Researcher: The target is the single-stranded DNA-binding protein of Intestinibaculum porci: MNSVQLIGNIATDLTLSKTQNGKDVVRFLLAVNFRDHADFIPVEAWNNLALNVHQYCQKGSKIAVVGYLHQYNTMEEEKRHLHIRVVAMQVDFLSPHVNDILDDEWSDEAEE

The starting design is a 73-residue helical minibinder: SALSNEQFEEFASRITRAAQDLRDNGGSREEALRRFRRIMREAREAGASEAQLAALSSFFRMLILDEEEEEEQ

Here is the predicted structure of the unmutated complex.
């Protein structure tokens, strides 16, 4: 079993990217409070979940994430570095009123 | 000492933008790495702990991963 549940605030600007296969993805850090500090957990969301996170959330939004841990490797100076991210399967929007069912009204204000 | 959460989030947002420019604007990987190294240097000068620097570095590496990163791959 590989299951992770997190509650936290989105700590980074949300950018929606599209892969060569046409998949939508959003990657961000989630600030998870623990006692007197925060842990910053890397999270990614795909496809419709990515679209919803990008549409209904912003930096500072409080969310709950259900997902799983997935490792990835990078090569730096001929050394392999192991990293872990959370792949989100479900996101619940917990911000007090930003994520009410009328979030479309907020989109009218996002014109810059 | 360490960065405040607000300072850390500002550096992390700059990392997000550097990686996005690579993906969306056809920017070179070398330019993205130069921006990343500058951001990391500035974070260290601002007082980032080693754990905070590792978190920023790991996040940048996740953002620029060139593989088809899908849950089903």
């Amino acid at each position: 079993m590989n299951s992770v549940q997190l509650i936290g605030n989105i700590a980074t600007d949300l950018t929606l990217s599209k892969t060569q296969n046409g998949k939508d993805v959003v990657r961000f850090l989630l600030a998870v409070n623990f006692r007197d500090h925060a842990d910053f957990i890397p999270v990614e969301a795909w496809n419709n979940l990515a679209l919803n996170v990008h549409q209904y959330c912003q930096k500072g939004s409080k969310i709950a994430v259900v997902g799983y841990l997935h490792q990835y490797n990078t090569m730096e100076e001929e050394k392999r570095h192991l990293h872990i991210r959370v792949v989100a399967m479900q996101v619940d929007f917990l911000s007090p009123h930003v994520n009410d069912i009328l979030d479309d009204e907020w989109s009218d204000e996002a014109e810059e | 000492s360490a960065l405040s959460n607000e300072q850390f989030e500002e550096f992390a947002s700059r990392i997000t933008r550097a990686a996005q420019d690579l993906r969306d604007n056809g920017g070179s990987r070398e330019e993205a790495l130069r921006r990343f190294r500058r951001i990391m240097r500035e974070a260290r000068e601002a007082g980032a702990s080693e754990a905070q620097l590792a978190a920023l570095s790991s996040f940048f590496r996740m953002l620029i991963l060139d593989e088809e990163e899908e849950e089903e791959q």

Where does it sit?

Modeller: Across the target's strands and neighbouring loops. Nothing here is measured; all structures and effects on binding are a model's predictions.

Researcher: The first candidate changes the binder by Met62→Asn and Glu72→Gln. Met62, in helix 3, lies against target Arg27, Pro42, Tyr72 and Arg85; Glu72, in helix 4, has no stable partner. Is this an improvement?

Modeller: No, a predicted regression. Asn62 hydrogen-bonds to target Arg85 and, through its backbone, to Arg27 and Tyr72, while Gln72 grazes target Tyr68. These bonds may not repay the loss of methionine's nonpolar packing.

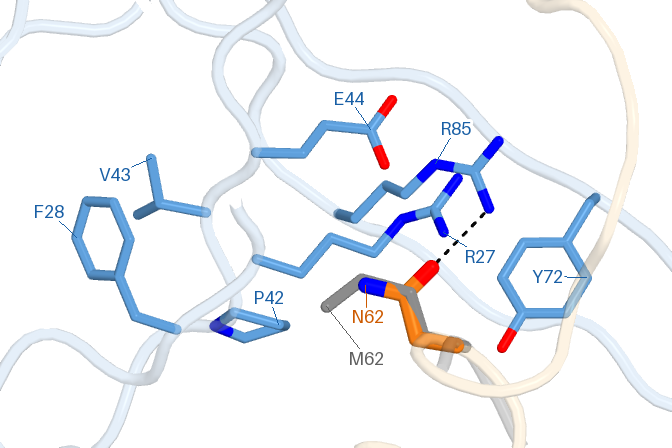
Met62→Asn, old side chain gray and new orange, with target residues including Arg27, Tyr72 and Arg85 in blue. The close-ups each come from a single predicted structure, whose polar contacts are dashed; a bond that most other predictions lack is treated as absent in the text.

Researcher: In helix 4, Glu69 rests on target Trp46 and Glu70 brushes target Thr19. Do Glu69→Gly and Glu70→Leu improve or worsen binding?

Modeller: Neither; the prediction looks neutral. Both positions lose contact, and binder Ser13 loses its bond to target Asp13, suggesting these interactions contribute little.

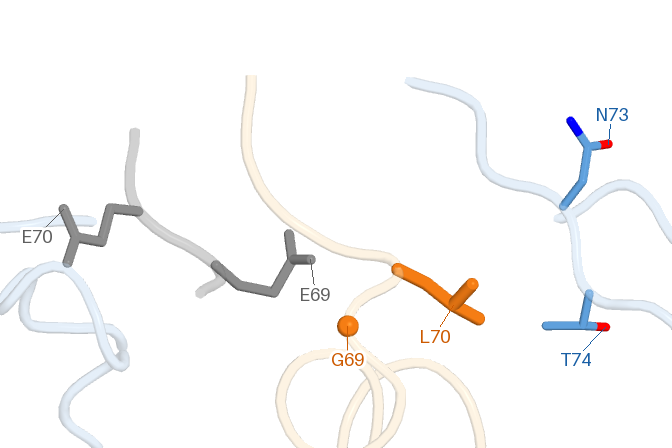
Glu69→Gly and Glu70→Leu with target Asn73 and Thr74, the old binder overlaid on the new pose.

Researcher: Glu9, in helix 1, touches target Ala11. Does Glu9→Ile, again with Glu70→Leu, outperform the working design?

Modeller: Yes, it is predicted to, and both changes are kept. Ile9 reaches target Phe40 as well as Ala11, while Leu70 grazes target Gln20. A branched hydrocarbon probably suits the Ala11 and Phe40 patch better than a charge, though Ile9 is not tested alone.

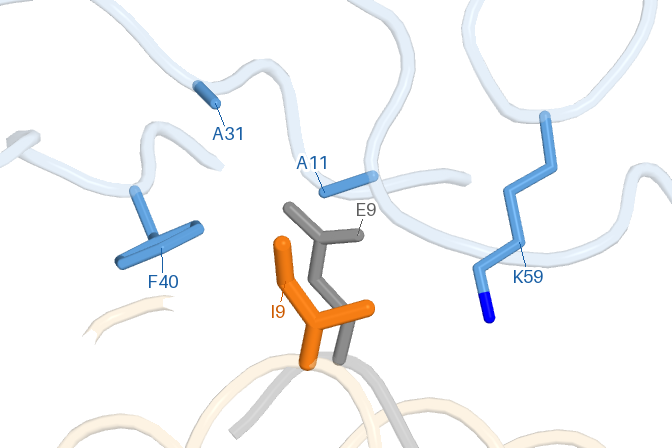
Glu9→Ile with target Ala11, Phe40 and Lys59.

Researcher: Binder Asn5 lies against target Ala38 and Phe40, and binder Met62 retains its original partners. What's the binding outcome of Asn5→Met with Met62→Phe?

Modeller: A predicted reduction. Met5 loses target Phe40. Phe62 adds target Val43, but binder Ser58 loses its backbone hydrogen bond to target Tyr72. A rigid ring may fit less comfortably than flexible methionine, although either change could be responsible.

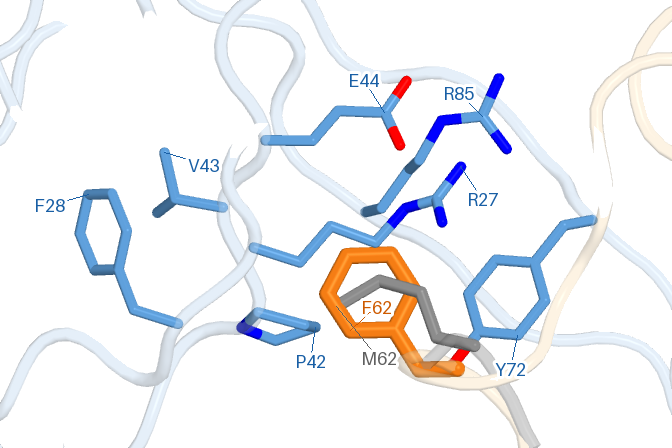
Met62→Phe with target Arg27, Pro42, Val43 and Tyr72.

Researcher: Thr16, in helix 1, only skims target Thr12 and Asp13. Is Thr16→Gln an improvement?

Modeller: Yes, a predicted improvement, and it joins the working design. Gln16 lies against target Asp13 and hydrogen-bonds to its backbone. This lone change earns the credit, probably because the longer side chain brings an amide within reach of the loop.

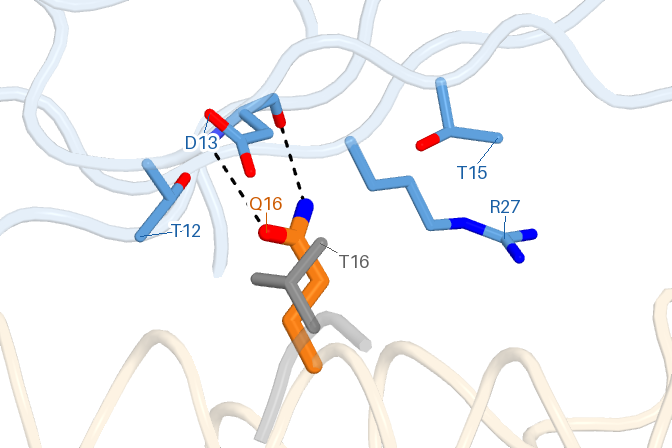
Thr16→Gln with target Thr12, Asp13 and Thr15.

Researcher: In helix 3, Ser58 hydrogen-bonds to target His83 and Tyr72, and Leu63 leans on target Arg27. Do Ser58→Lys and Leu63→Tyr improve or worsen binding?

Modeller: They greatly worsen predicted binding. The binder has no reliable placement, so there are no new contacts to interpret. Larger side chains may crowd this face of the helix.

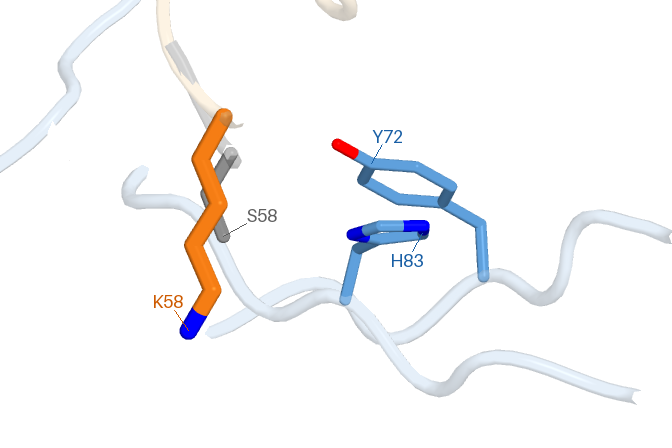
Ser58→Lys with target Tyr72 and His83.

Researcher: Binder Ile9 spans target Ala11 and Phe40, while Glu67, in helix 4, has no lasting contact. Does Ile9→Ser with Glu67→Ser outperform the working design?

Modeller: No, it is predicted to underperform badly. Ser9 hydrogen-bonds to target Lys59 and the Ala11 backbone but gives up Phe40; Ser67 stays unengaged. The lost hydrophobic contact is a plausible cause.

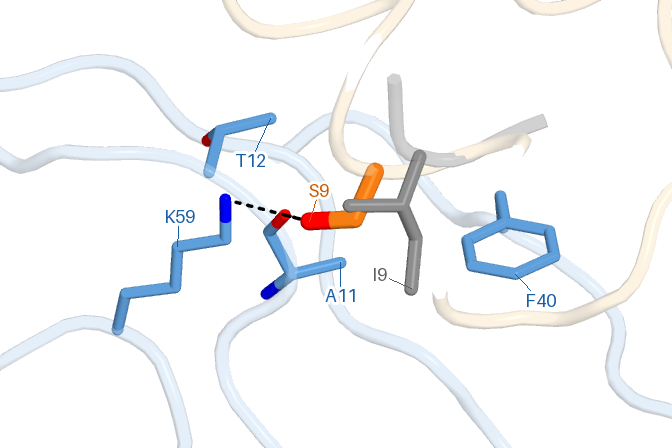
Ile9→Ser with target Ala11, Phe40 and Lys59.

Researcher: In helix 1, Phe8 covers target Leu29 and Phe40, and Ser13 hydrogen-bonds to target Lys59. What's the outcome of Phe8→Arg with Ser13→Asn?

Modeller: A large reduction in predicted binding. Arg8 keeps target Phe40 and bonds to the Ala38 backbone, but loses Leu29. Asn13 bonds to the backbone of target Ala11 and Asp13 instead of Lys59. Putting a charge on a hydrophobic patch may cost more than these bonds return.

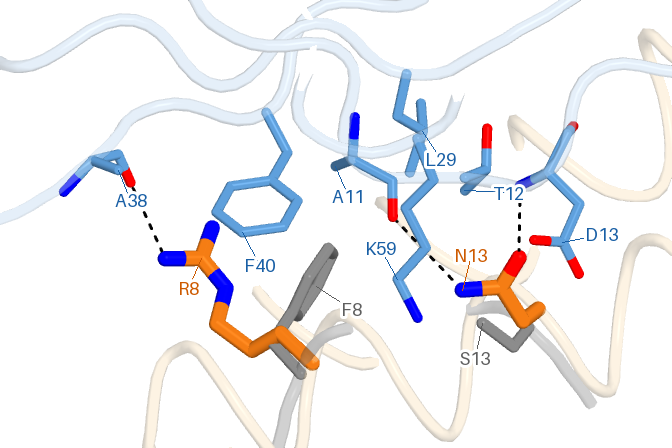
Phe8→Arg and Ser13→Asn with target Ala11, Asp13, Leu29 and Phe40.

Researcher: Leu65, in a binder loop, rests on target Tyr72, and binder Glu67 remains free. Is Leu65→Phe with Glu67→Phe an improvement?

Modeller: No, a modelled regression. Phe65 meets target Thr74 and Glu76 instead, binder Met62 also loses target Tyr72, and Phe67 finds no partner. Poorer packing around that tyrosine may explain it.

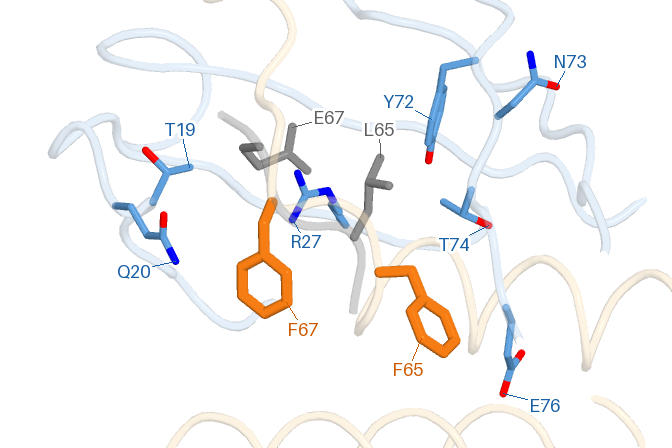
Leu65→Phe and Glu67→Phe with target Tyr72, Thr74 and Glu76.

Researcher: Ile9→Phe replaces the isoleucine on target Ala11 and Phe40, and Glu67→Val the free glutamate. Does that improve or worsen binding?

Modeller: It sharply worsens computed binding. Phe9 touches target Ala11 and Lys59 but not Phe40, and Val67 holds nothing. Despite some gains elsewhere, binder Asn5 also loses target Phe40. The ring may be the wrong shape for this spot.

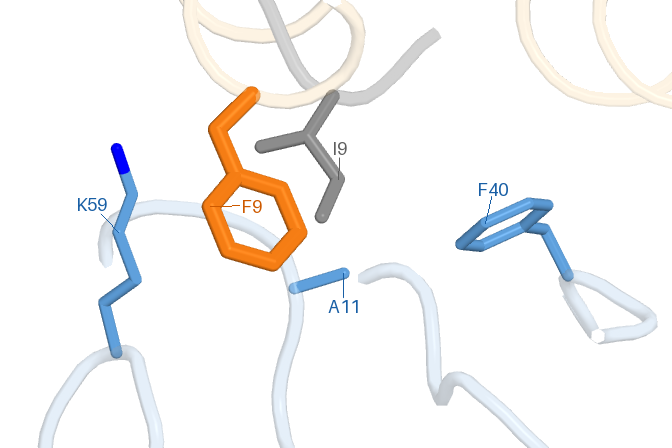
Ile9→Phe with target Ala11, Phe40 and Lys59.

Researcher: Binder Gln16 bonds to the target Asp13 backbone, and Asp66, in the binder loop, brushes target Gln20. Does Gln16→Ile with Asp66→Glu outperform the working design?

Modeller: No, it falls far behind in the prediction. Ile16 lies against target Thr12, Glu66 has no stable contact, and the binder shifts, its Ser13 losing the bond to target Lys59. Isoleucine's side chain cannot hydrogen-bond, which probably contributes.

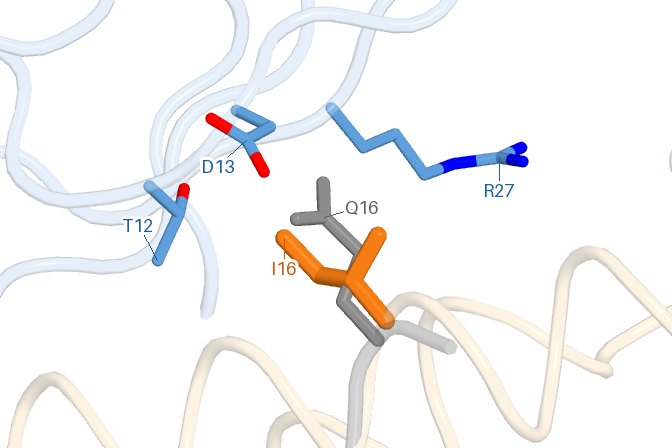
Gln16→Ile with target Thr12, Asp13 and Arg27.

Researcher: What's the outcome of Gln16→Glu with Ser58→Ala, replacing the side chains that bond to target Asp13 and His83?

Modeller: A large predicted reduction. Glu16 bonds to target Thr15 but brings its negative charge close to Asp13. Ala58 keeps the backbone bond to target Tyr72 and touches His83 without bonding to it. Repulsion and lost hydrogen bonds could both matter.

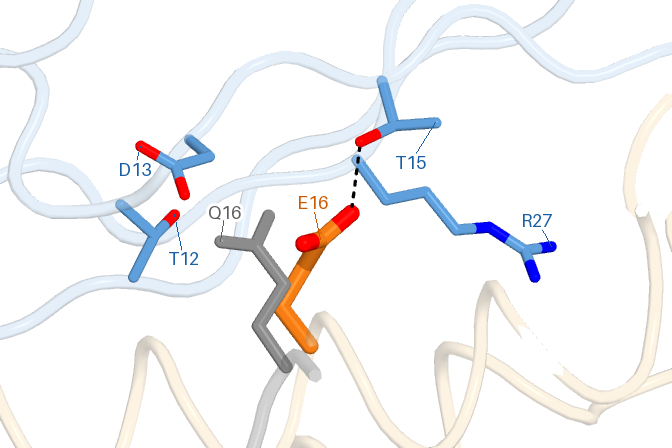
Gln16→Glu with target Asp13 and Thr15.

Researcher: Glu6, in helix 1, makes no lasting contact. Is Glu6→Arg an improvement?

Modeller: No; predicted binding is neither better nor worse. Arg6 is equally unengaged, which is probably why reversing the charge matters so little.

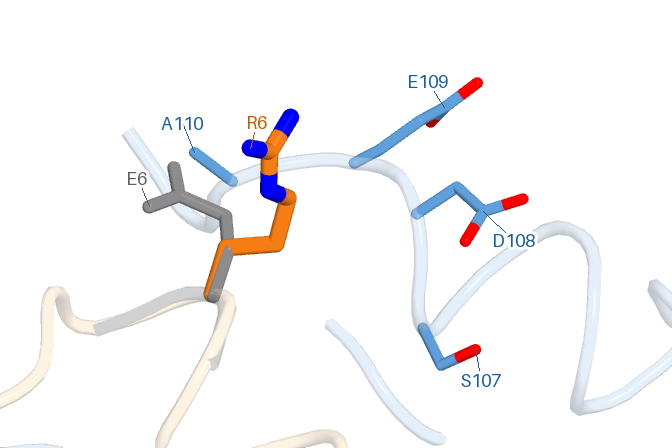
Glu6→Arg with target Asp108 and Glu109.

Researcher: In helix 3, Ala55 has no stable partner, while Arg61 touches target Thr74 and forms a salt bridge with target Glu76. Do Ala55→Val and Arg61→Tyr improve or worsen binding?

Modeller: They improve predicted binding, and both are kept. Val55 reaches target Leu29 and Phe40, and Tyr61 rests on target Thr74 while hydrogen-bonding to Glu76. The binder shifts: its Met62 gains target Val43 and a backbone bond to Arg27, and its Glu67 bonds to target Asn21, though its Ser13 and Leu65 loosen their holds. Fuller hydrophobic coverage may help, but neither change can be credited alone.

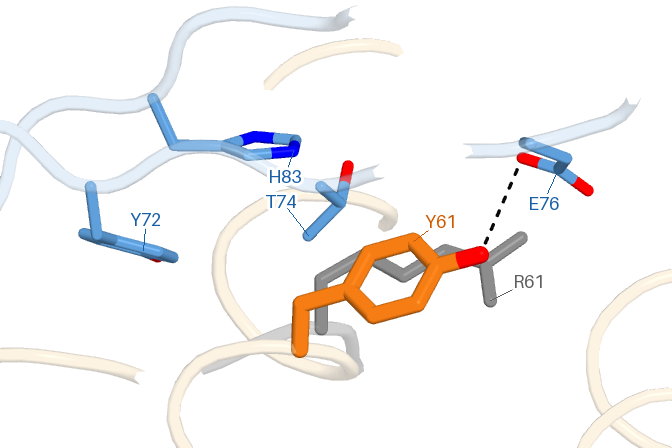
Arg61→Tyr with target Thr74, Glu76 and His83.

Researcher: Binder Gln20 rests on target Thr15, and binder Leu65 now only skims target Arg27 and Tyr72 through Thr74. Does Gln20→Glu with Leu65→Glu outperform the working design?

Modeller: No, they are predicted to perform alike. Glu20 hydrogen-bonds to target Thr15, and Glu65 forms salt bridges with target Arg27 and Arg85. Repulsion from nearby target Glu44, plus lost packing by binder Glu67 and Leu70, may cancel those gains.

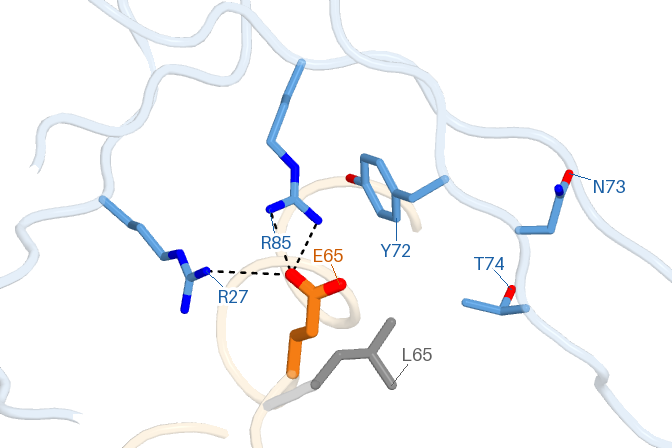
Leu65→Glu with target Arg27, Tyr72 and Arg85.

Researcher: Arg23, in helix 1, sits near the likewise positive target Arg27, and binder Glu6 is still free. What's the outcome of Glu6→Arg with Arg23→Glu?

Modeller: No meaningful shift in predicted binding. Glu23 merely grazes target Ser17, Arg6 stays free, and binder Ser13 regains its bond to target Lys59. The contacts don't explain why removing the repulsion brings no benefit.

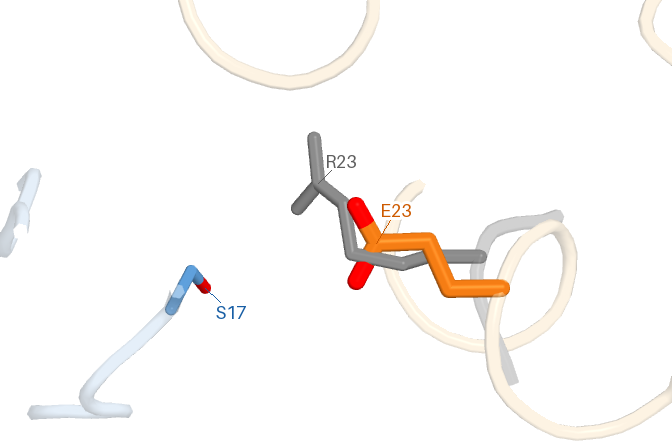
Arg23→Glu with target Ser17.

Researcher: Binder Ser58 still bonds to target Tyr72 and His83, and its neighbour Phe59 covers target Thr12, Phe28 and Leu29. Is Ser58→Tyr with Phe59→His an improvement?

Modeller: No, a severe predicted regression, with no dependable arrangement of the complex. As with Lys58, bulk may be the trouble, though the more polar His59 could also weaken hydrophobic packing.

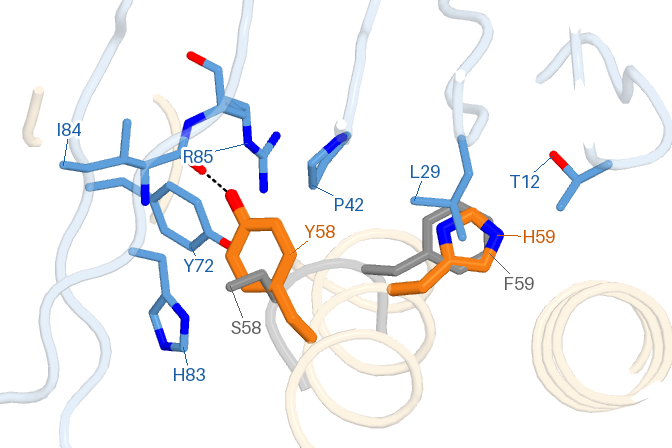
Ser58→Tyr and Phe59→His with target Thr12, Leu29, Tyr72 and His83.

Researcher: Binder Gln16 holds target Asp13, and binder Leu70 now lies against target Tyr72 and Arg85. Do Gln16→Ser and Leu70→Phe improve or worsen binding?

Modeller: They worsen it in the model. Neither new residue keeps a stable contact. Serine is probably too short to reach the loop, and phenylalanine may not fit where leucine does.

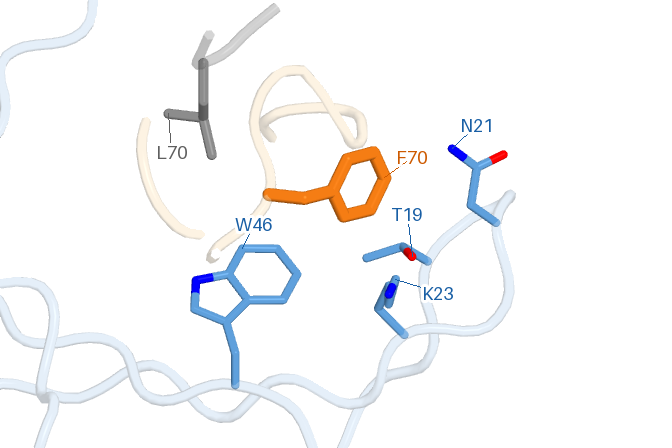
Leu70→Phe with target Thr19, Asn21, Lys23 and Trp46, the old binder overlaid on the new pose.

Researcher: Which design is best overall?

Modeller: The one carrying Glu9→Ile, Thr16→Gln, Ala55→Val, Arg61→Tyr and Glu70→Leu. It is predicted to bind far better than the start, with a confidently modelled interface. Its sequence is: SALSNEQFIEFASRIQRAAQDLRDNGGSREEALRRFRRIMREAREAGASEAQLAVLSSFFYMLILDEEELEEQ

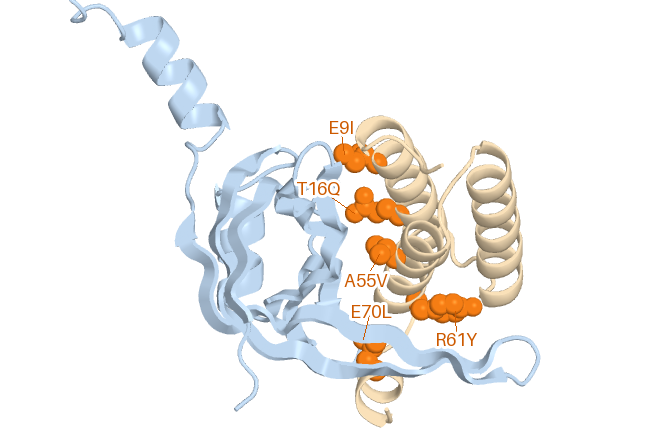
The final complex, target pale blue and binder pale orange, with side chains that differ from the start as orange spheres.

Researcher: What does this target want from a binder?

Modeller: The predictions favor hydrophobic cover around target Leu29 and Phe40, supplied by binder Phe8, Ile9, Val55 and Phe59, with Asn5 alongside. At position 16 they favor a long, neutral hydrogen-bond donor, glutamine, that reaches the target Asp13 backbone; this is the only gain traced to a single change.

Along helix 3, they favor a small, polar Ser58 beside target Tyr72 and His83, Tyr61 at target Thr74 and Glu76, and flexible, nonpolar Met62 among target Arg27, Pro42, Val43 and Arg85.

They disfavor bulk at binder position 58, a charge at 8, serine or phenylalanine at 9, asparagine or phenylalanine at 62, and short, nonpolar or acidic residues at 16, although each warning rests on paired changes. Charge reversals at 6 and 23 look neutral, and new hydrogen bonds or salt bridges tend to bring no predicted gain when they cost existing packing.